Interviewer: The target is HigB-2, a bacterial toxin. Which site are we looking at?

Designer: A mostly helical surface, together with the N-terminal strand and nearby strand and loop residues. All structures and binding outcomes here are computed, not measured.

Interviewer: The target sequence is: MIFIETSVFTREIKDLLPDEEYRMLQTAMMFRPDAGDIIRGGGGLRKIRWTLPGRGKRGALRVIYYWDPPETIYMLLPYKKTDQDDLTPEQLKFLRNMVKEWLI

The starting nanobody is: QWQLVESGGGLVQAGGSLRLSCTASGFTLIDDAGAWYRQTAGNEREWVAFIYLLGLAEYAKSVKGRFTISRDNAKNTVYLQMNSLKPEDTAVYYCATIRRLRRGVWRTHWGQGTPVTVSS

Predicted starting complex, target first:
């Protein structure tokens, strides 16, 4: 399993999760890479809801990603539920276009 | 070389219990996660349970409350305690562990499987 991060994802995830907790997220995604909801109009983008085991809902995180089977996950954008619930239309358009450029 | 070996399977009456073990040799058990899967003939492997490095666990709905996953890092072992077994639990049980090779690159290790048969 290969995880490819945007530069935005790399910066934001370091502020949101310690490396140990980010590794827990990656392991959960490895076992169920299609567990995230498909985003309507997202061109294959998915949203997974992540709550750290034992942290309750305060640490609730959302991750926007693209699952390219059989072995590649593109990590696009993380954010806290407290900061934002859904992507804005502008965010969705930007991420969708970025993925189209990578899949060539 | 490295190996991941399951043990503790067998034949048991419905309502009975089994404890499965998964021991790594030739390498340290992963730092991050261990898991159990099961497979019936003609079907894909079904996720059963997994355990994080911090000891937190998650379970499939079909086994929650009956099965318990645990780990013993000193013994390099992951366990699955299966209680109140049903004929529907009959399957080959596979241990899986994962290891981070480098940032963004992970490898899964699978055991050979241990058969469990639950008779009515």
């Amino acid at each position: 399993m290969i995880f490819i991060e945007t530069s935005v994802f790399t910066r934001e995830i370091k502020d949101l999760l310690p490396d140990e907790e980010y590794r827990m997220l990656q392991t959960a995604m490895m076992f169920r890479p299609d567990a995230g909801d498909i985003i309507r109009g997202g061109g294959g983008l998915r949203k997974i809801r992540w709550t750290l085991p034992g942290r309750g809902k305060r640490g609730a995180l959302r991750v926007i990603y693209y699952w390219d089977p059989p072995e590649t996950i593109y990590m696009l954008l993380p954010y806290k539920k407290t900061d934002q619930d859904d992507l804005t239309p502008e965010q969705l358009k930007f991420l969708r276009n970025m993925v189209k450029e990578w899949l060539i | 070389q490295w190996q991941l070996v399951e043990s503790g399977g067998g034949l048991v009456q419905a309502g009975g219990s089994l404890r499965l073990s998964c021991t790594a040799s030739g390498f340290t058990l992963i730092d991050d996660a261990g898991a159990w899967y099961r497979q019936t003939a003609g079907n894909e492997r079904e996720w059963v349970a997994f355990i994080y490095l911090l000891g937190l666990a998650e379970y499939a709905k079909s086994v929650k409350g009956r099965f318990t996953i645990s780990r013993d890092n000193a013994k390099n072992t992951v366990y699955l305690q299966m209680n109140s077994l049903k004929p529907e639990d009959t399957a080959v049980y596979y241990c899986a562990t994962i290891r981070r090779l480098r940032r963004g690159v992970w490898r899964t290790h699978w055991g050979q499987g241990t058969p469990v048969t639950v008779s009515s």

Numbering runs sequentially along each chain, without an antibody scheme. The first candidate changes the nanobody's CDR1 and CDR3 loops with D32Q+I98Y. What happens?

Designer: The starting design, our baseline, has no reliable placement on the target, so its contacts are unknown. Predicted binding is reduced. The candidate cannot be placed reliably either, leaving no structural explanation.

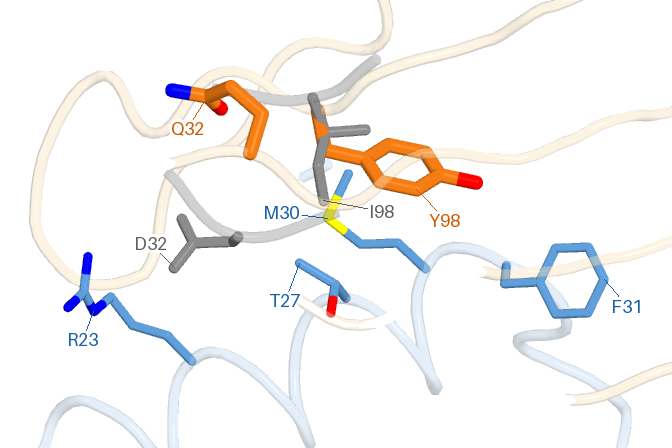
Binder I98Y+D32Q near target R23, T27, M30 and F31, with old side chains gray, new ones orange and target residues blue. Throughout, dashed lines are the polar contacts of just the one model drawn; the description keeps to bonds found in a majority of the models.

Interviewer: What about D32T+G104D, in the same loops?

Designer: Again, the original contacts are unknown. The pair is predicted to be harmful, and the binding geometry remains too uncertain to say why. The baseline stays.

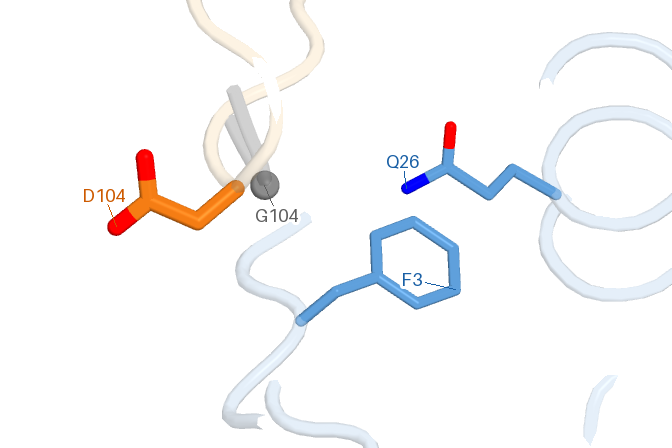
Binder G104D near target F3 and Q26.

Interviewer: And I98A alone?

Designer: This shortens a CDR3 isoleucine whose contacts are unresolved. Predicted affinity increases greatly, making this the baseline. The nanobody now has a well-defined position, with A98 against target M30 and F31. A small side chain probably lets this hydrophobic patch approach closely.

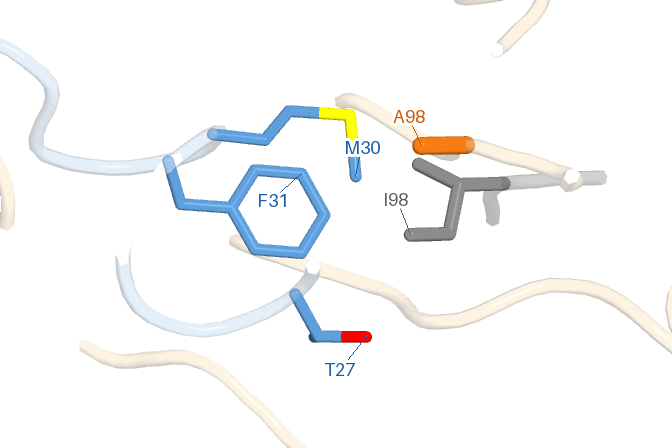
Binder I98A with target T27, M30 and F31.

Interviewer: With A98 in place, how does R100Y+W106F fare?

Designer: Both are in CDR3. R100 forms a salt bridge with target D19, hydrogen-bonds to Q26 and lies against the similarly charged R23. W106 touches target M1, F3, R23, Q26, T27 and M30, with a backbone hydrogen bond to M1 and another bond to Q26.

The modelled interaction gets weaker, so neither is kept. Y100 retains only target R23, while F106 loses the Q26 bond and some packing. Either mutation could be responsible.

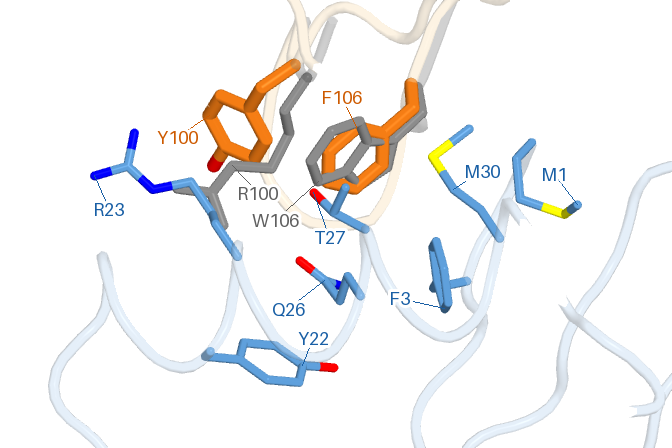
Binder R100Y+W106F with target residues including F3, R23, Q26 and M30.

Interviewer: What does R100N do by itself?

Designer: It replaces that arginine beside target D19, R23 and Q26. Predicted binding is essentially unchanged, and the baseline stays. Asparagine only grazes R23 and Q26. Perhaps relief from repulsion by R23 offsets the lost contacts.

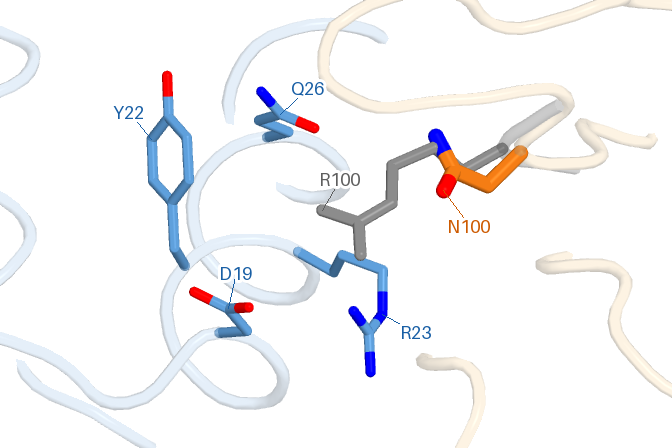
Binder R100N near target D19, Y22, R23 and Q26.

Interviewer: How about Y52W+T108I?

Designer: Y52, in CDR2, rests against target M24, T27 and P53 and hydrogen-bonds to target W50. T108, in CDR3, brushes target M30. The pair is predicted to diminish binding and is dropped.

The tryptophan bonds to target T27 and the M24 backbone instead, and I108 packs against M30, but binder F50 loses target T27 and F31. The added bulk may unsettle neighbouring contacts.

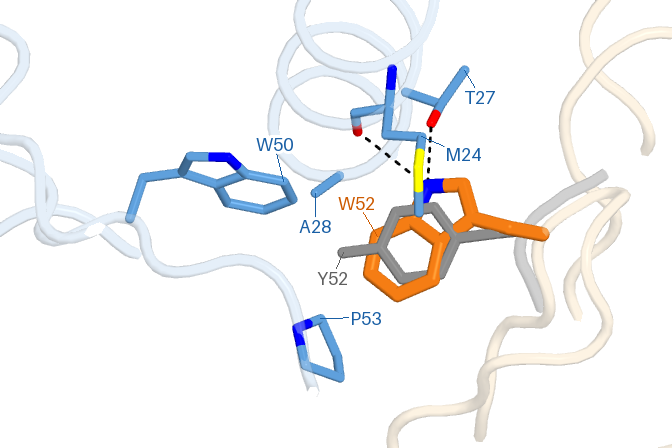
Binder Y52W with target M24, T27, A28, W50 and P53.

Interviewer: And L53E+R100Q?

Designer: L53, in CDR2, leans on target R23, as does R100, which also pairs with target D19 and Q26. Predicted binding is improved, and both mutations join the baseline.

E53 forms a salt bridge with target R23. Q100 gives up D19 but keeps the R23 packing and Q26 hydrogen bond. Surrounding a positive target residue with negative and neutral partners plausibly helps, though neither mutation is isolated.

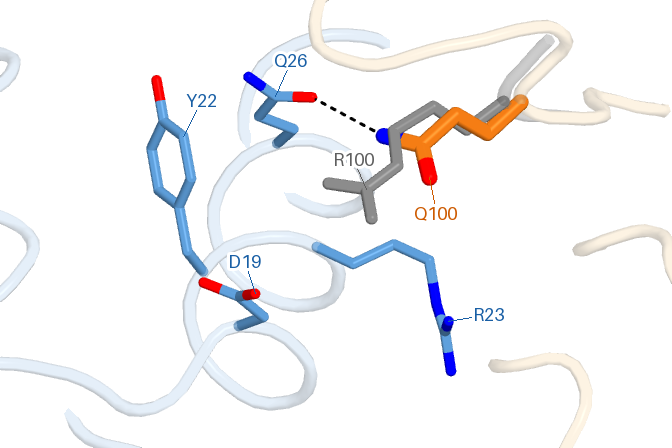
Binder R100Q near target D19, Y22, R23 and Q26.

Interviewer: What follows from Y52M?

Designer: In this baseline, the tyrosine contacts target M24, T27 and P53. Predicted affinity decreases, so Y52 stays. Methionine reaches M24 and T27 but misses P53, suggesting that the ring spans this surface better.

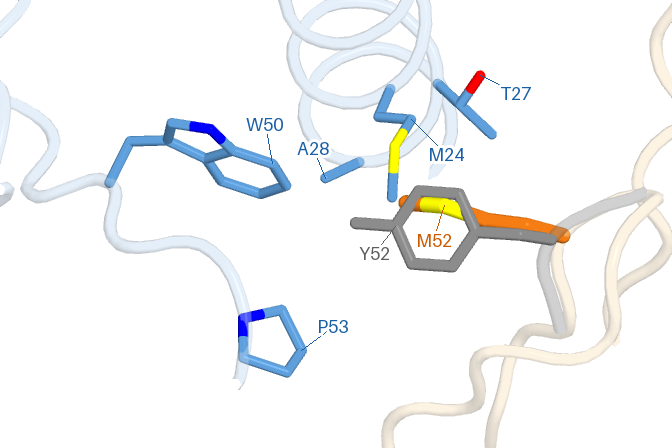
Binder Y52M with target M24, T27, A28, W50 and P53.

Interviewer: What about exchanging aromatics with F50W+W106Y?

Designer: F50, in CDR2, sits against target A28 and F31. W106 contacts target F3, R23, T27 and M30 and bonds to M1 and Q26. The modelled interaction gets much weaker, and the pair is discarded. No dependable binding geometry remains, so contacts cannot show which mutation matters more.

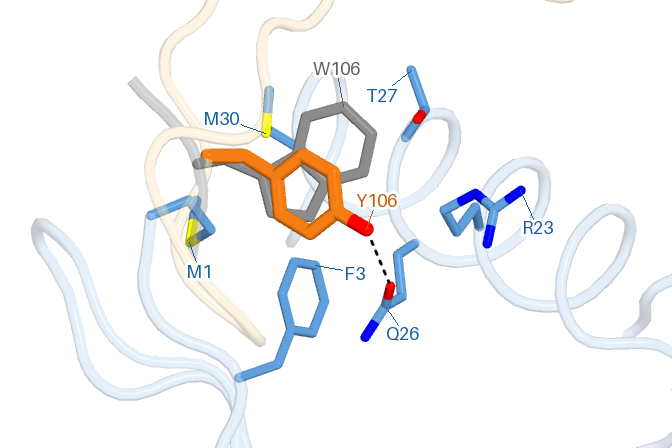
Binder W106Y near target M1, F3, R23, Q26, T27 and M30.

Interviewer: How does L56W+R103K compare?

Designer: L56, in CDR2, touches target P53. R103, in CDR3, forms a salt bridge with target E5 and lies against Y22. The pair is predicted to be harmless, without a clear gain, and is not retained.

W56 adds target M24 and G54, and binder Y52 regains its bond to target W50, while K103 merely skims target D19. Gains and losses may cancel.

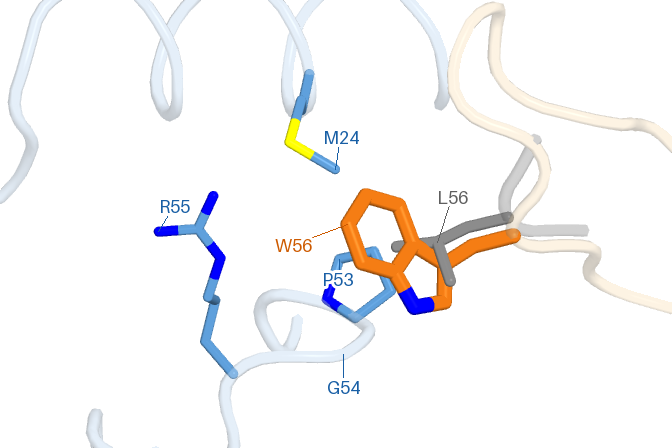
Binder L56W with target M24, P53, G54 and R55.

Interviewer: And R103N+G104W?

Designer: R103 holds target E5 and Y22, while G104 makes a backbone hydrogen bond with target F3. Predicted binding is sharply reduced, so both original residues stay.

W104 keeps that bond and adds packing against F3. N103 trades the arginine's contacts for a backbone-mediated bond to target Q26. Losing the salt bridge or glycine's flexibility could explain the result.

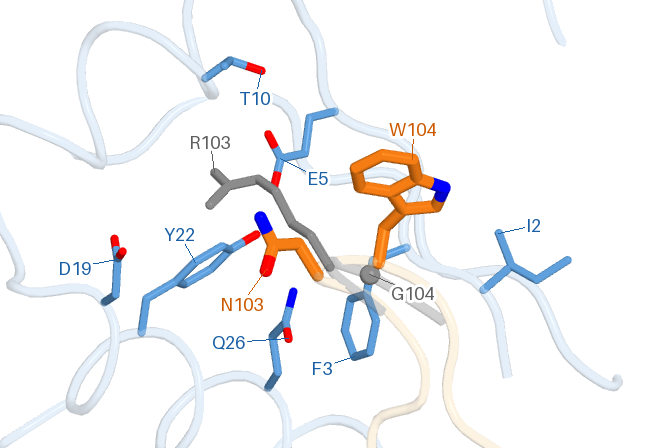
Binder R103N+G104W with target residues including F3, E5, Y22 and Q26.

Interviewer: What happens with W106K?

Designer: The tryptophan links target M1 and F3 to the helix carrying Q26 and M30. The mutation is predicted to be very harmful and is dropped.

Lysine keeps the M1 backbone bond and some packing, and bonds to target T27. However, both it and binder Q100 lack the bonds to target Q26. A flexible, charged chain probably fills this space poorly compared with a broad ring.

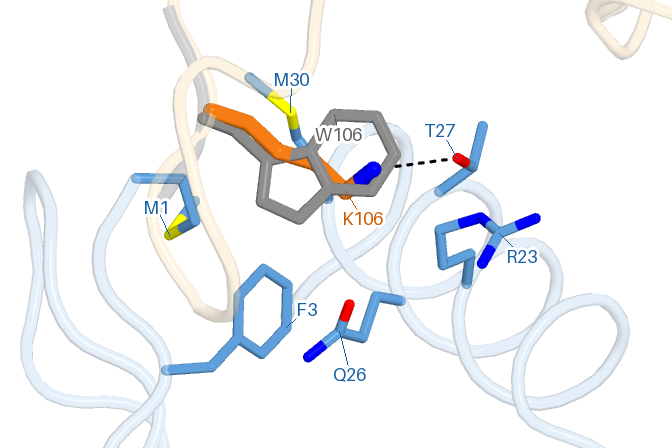
Binder W106K among target M1, F3, R23, Q26, T27 and M30.

Interviewer: What about F50M+E58M in CDR2?

Designer: F50 contacts target A28 and F31, while E58 only just reaches target W50 and P53. Predicted affinity decreases, and the baseline holds.

The methionine at 50 keeps the same partners, and M58 grazes target P53. Binder Q100 loses its hydrogen bond, and binder E44 approaches the similarly charged target D34. These shifts, or lost aromatic packing, may contribute.

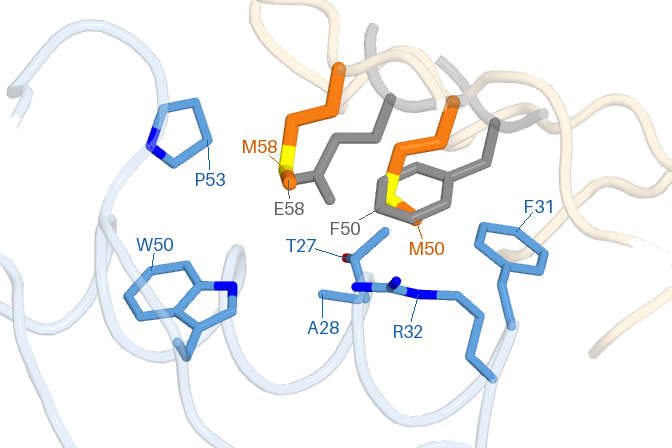
Binder F50M+E58M with target residues including A28, F31, W50 and P53.

Interviewer: And W106L?

Designer: This puts a smaller hydrophobic residue where tryptophan meets target F3, Q26 and M30. It is predicted to diminish binding greatly and is not kept. The nanobody's placement becomes uncertain, suggesting that hydrophobicity alone is insufficient here.

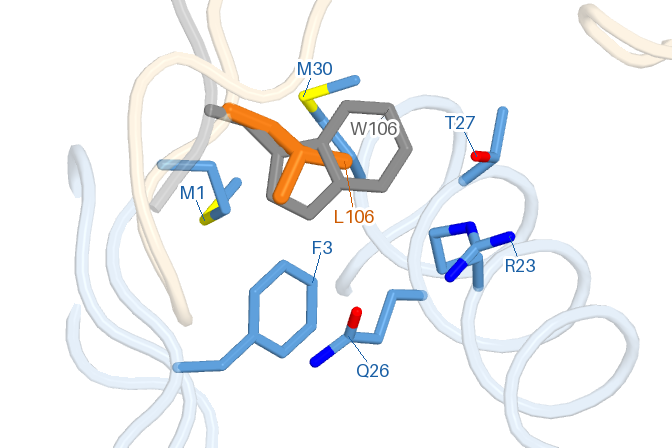
Binder W106L near target M1, F3, R23, Q26, T27 and M30.

Interviewer: How does Y52V+W106K fare?

Designer: Y52 covers target M24, T27 and P53, and W106 bridges the target's first strand and helix. The modelled interaction gets far weaker, leaving the baseline in place.

V52 touches only target M24, the Q26 hydrogen bonds disappear, and binder A98 loses target F31. W106K alone already carries a large predicted penalty, so valine's share is unclear.

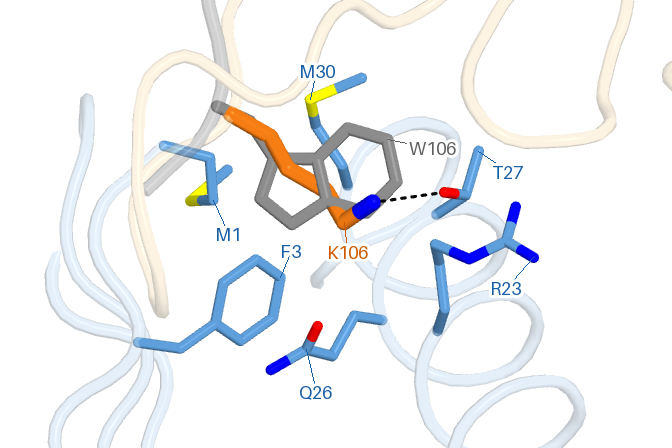
Binder W106K with target M1, F3, R23, Q26, T27 and M30.

Interviewer: What does A35K do in CDR1?

Designer: The alanine sits against target F31. Predicted affinity decreases steeply, so A35 stays. Lysine still touches F31 and bonds to its backbone, but binder framework residue Y37 loses its own bond and packing there. The longer chain seems to displace a useful neighbour.

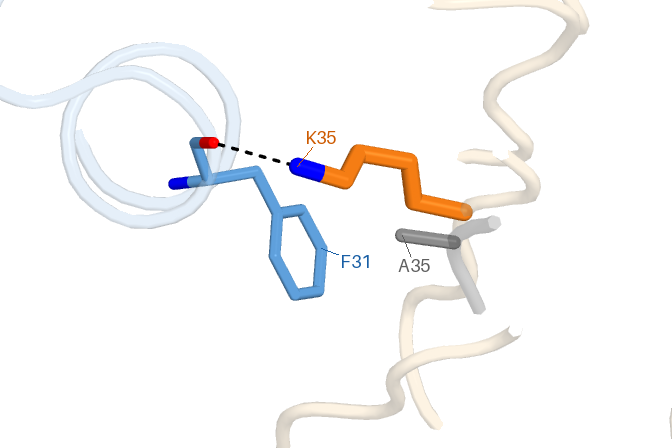
Binder A35K beside target F31.

Interviewer: And L54N+L56D in CDR2?

Designer: L54 has no consistent target contact, and L56 touches target P53. The pair is predicted to boost binding and enters the baseline.

N54 meets target M24, and D56 keeps P53. Binder Y52 gains target A28 and a hydrogen bond to W50, and binder E53 bonds to target T27, although binder Y37 and W106 lose some packing. Together, the polar residues may seat the loop better.

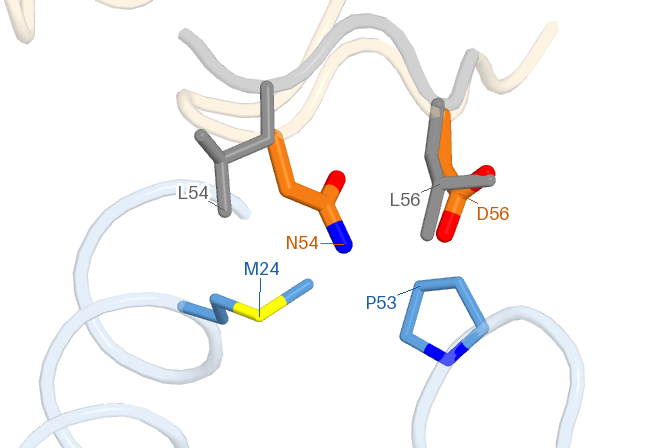
Binder L54N+L56D with target M24 and P53.

Interviewer: On that baseline, what about W106F alone?

Designer: W106 lies against target F3, R23, Q26 and M30, bonding to Q26 and the M1 backbone. Predicted binding is reduced, so tryptophan stays.

Phenylalanine keeps the packing partners and backbone bond but has no ring NH to offer Q26. Binder Q100 and E53 also lose hydrogen bonds, suggesting that tryptophan supports a wider polar network.

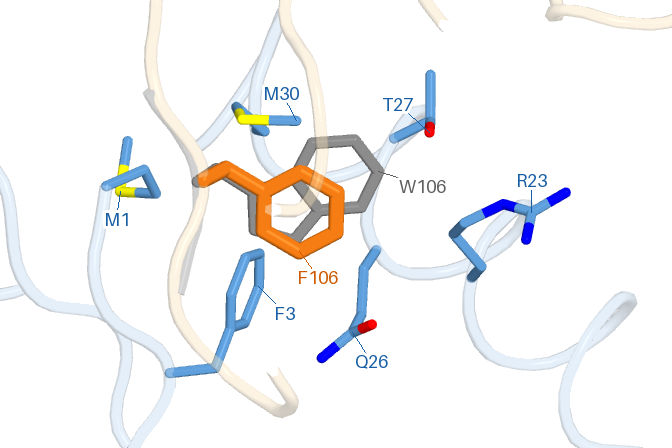
Binder W106F among target M1, F3, R23, Q26, T27 and M30.

Interviewer: And G34V+W106F?

Designer: G34, in CDR1, lightly touches target F31, and W106 has the contacts just described. The pair is predicted to be harmful and is dropped. V34 still only brushes F31, and the same hydrogen bonds vanish, so W106F may account for the decline.

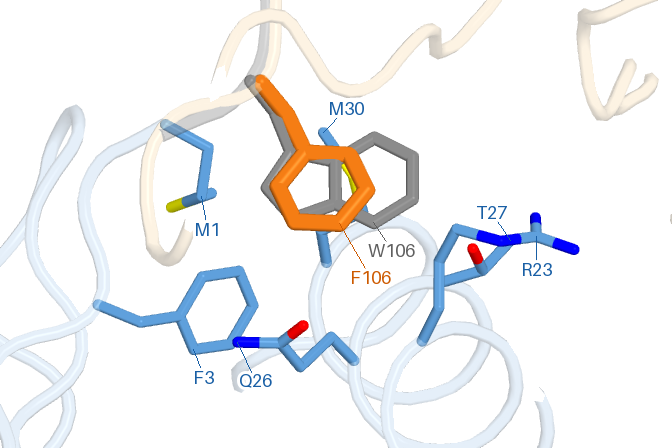
Binder W106F with target M1, F3, R23, Q26, T27 and M30.

Interviewer: Which design is best overall?

Designer: The one carrying L53E+L54N+L56D+I98A+R100Q. Its predicted binding is greatly improved over the start, and its interface is modelled with confidence.

Its sequence is: QWQLVESGGGLVQAGGSLRLSCTASGFTLIDDAGAWYRQTAGNEREWVAFIYENGDAEYAKSVKGRFTISRDNAKNTVYLQMNSLKPEDTAVYYCATARQLRRGVWRTHWGQGTPVTVSS

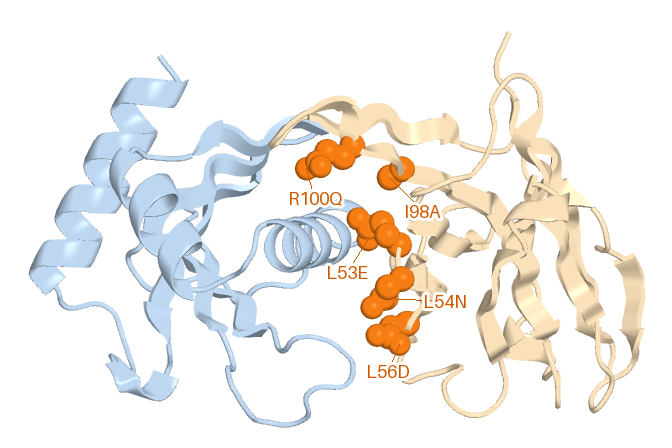
The final complex, with the target pale blue, the binder pale orange and side chains that differ from the start as orange spheres.

Interviewer: What does this target want from a binder?

Designer: Around target M30 and F31, the predictions favor small residues at binder positions 35 and 98, supported by aromatic F50 and Y37. They favor tryptophan at 106 for broad packing and a hydrogen bond to target Q26, and tyrosine at 52 to span target M24 and P53 while bonding to W50.

Paired mutations give less direct support for acidic E53 and neutral Q100 around target R23, polar N54 and D56 in CDR2, and keeping R103 and G104 against target E5 and F3. The predictions argue against bulk at 35 or 98 and against replacing Y52 or W106, even with another aromatic residue.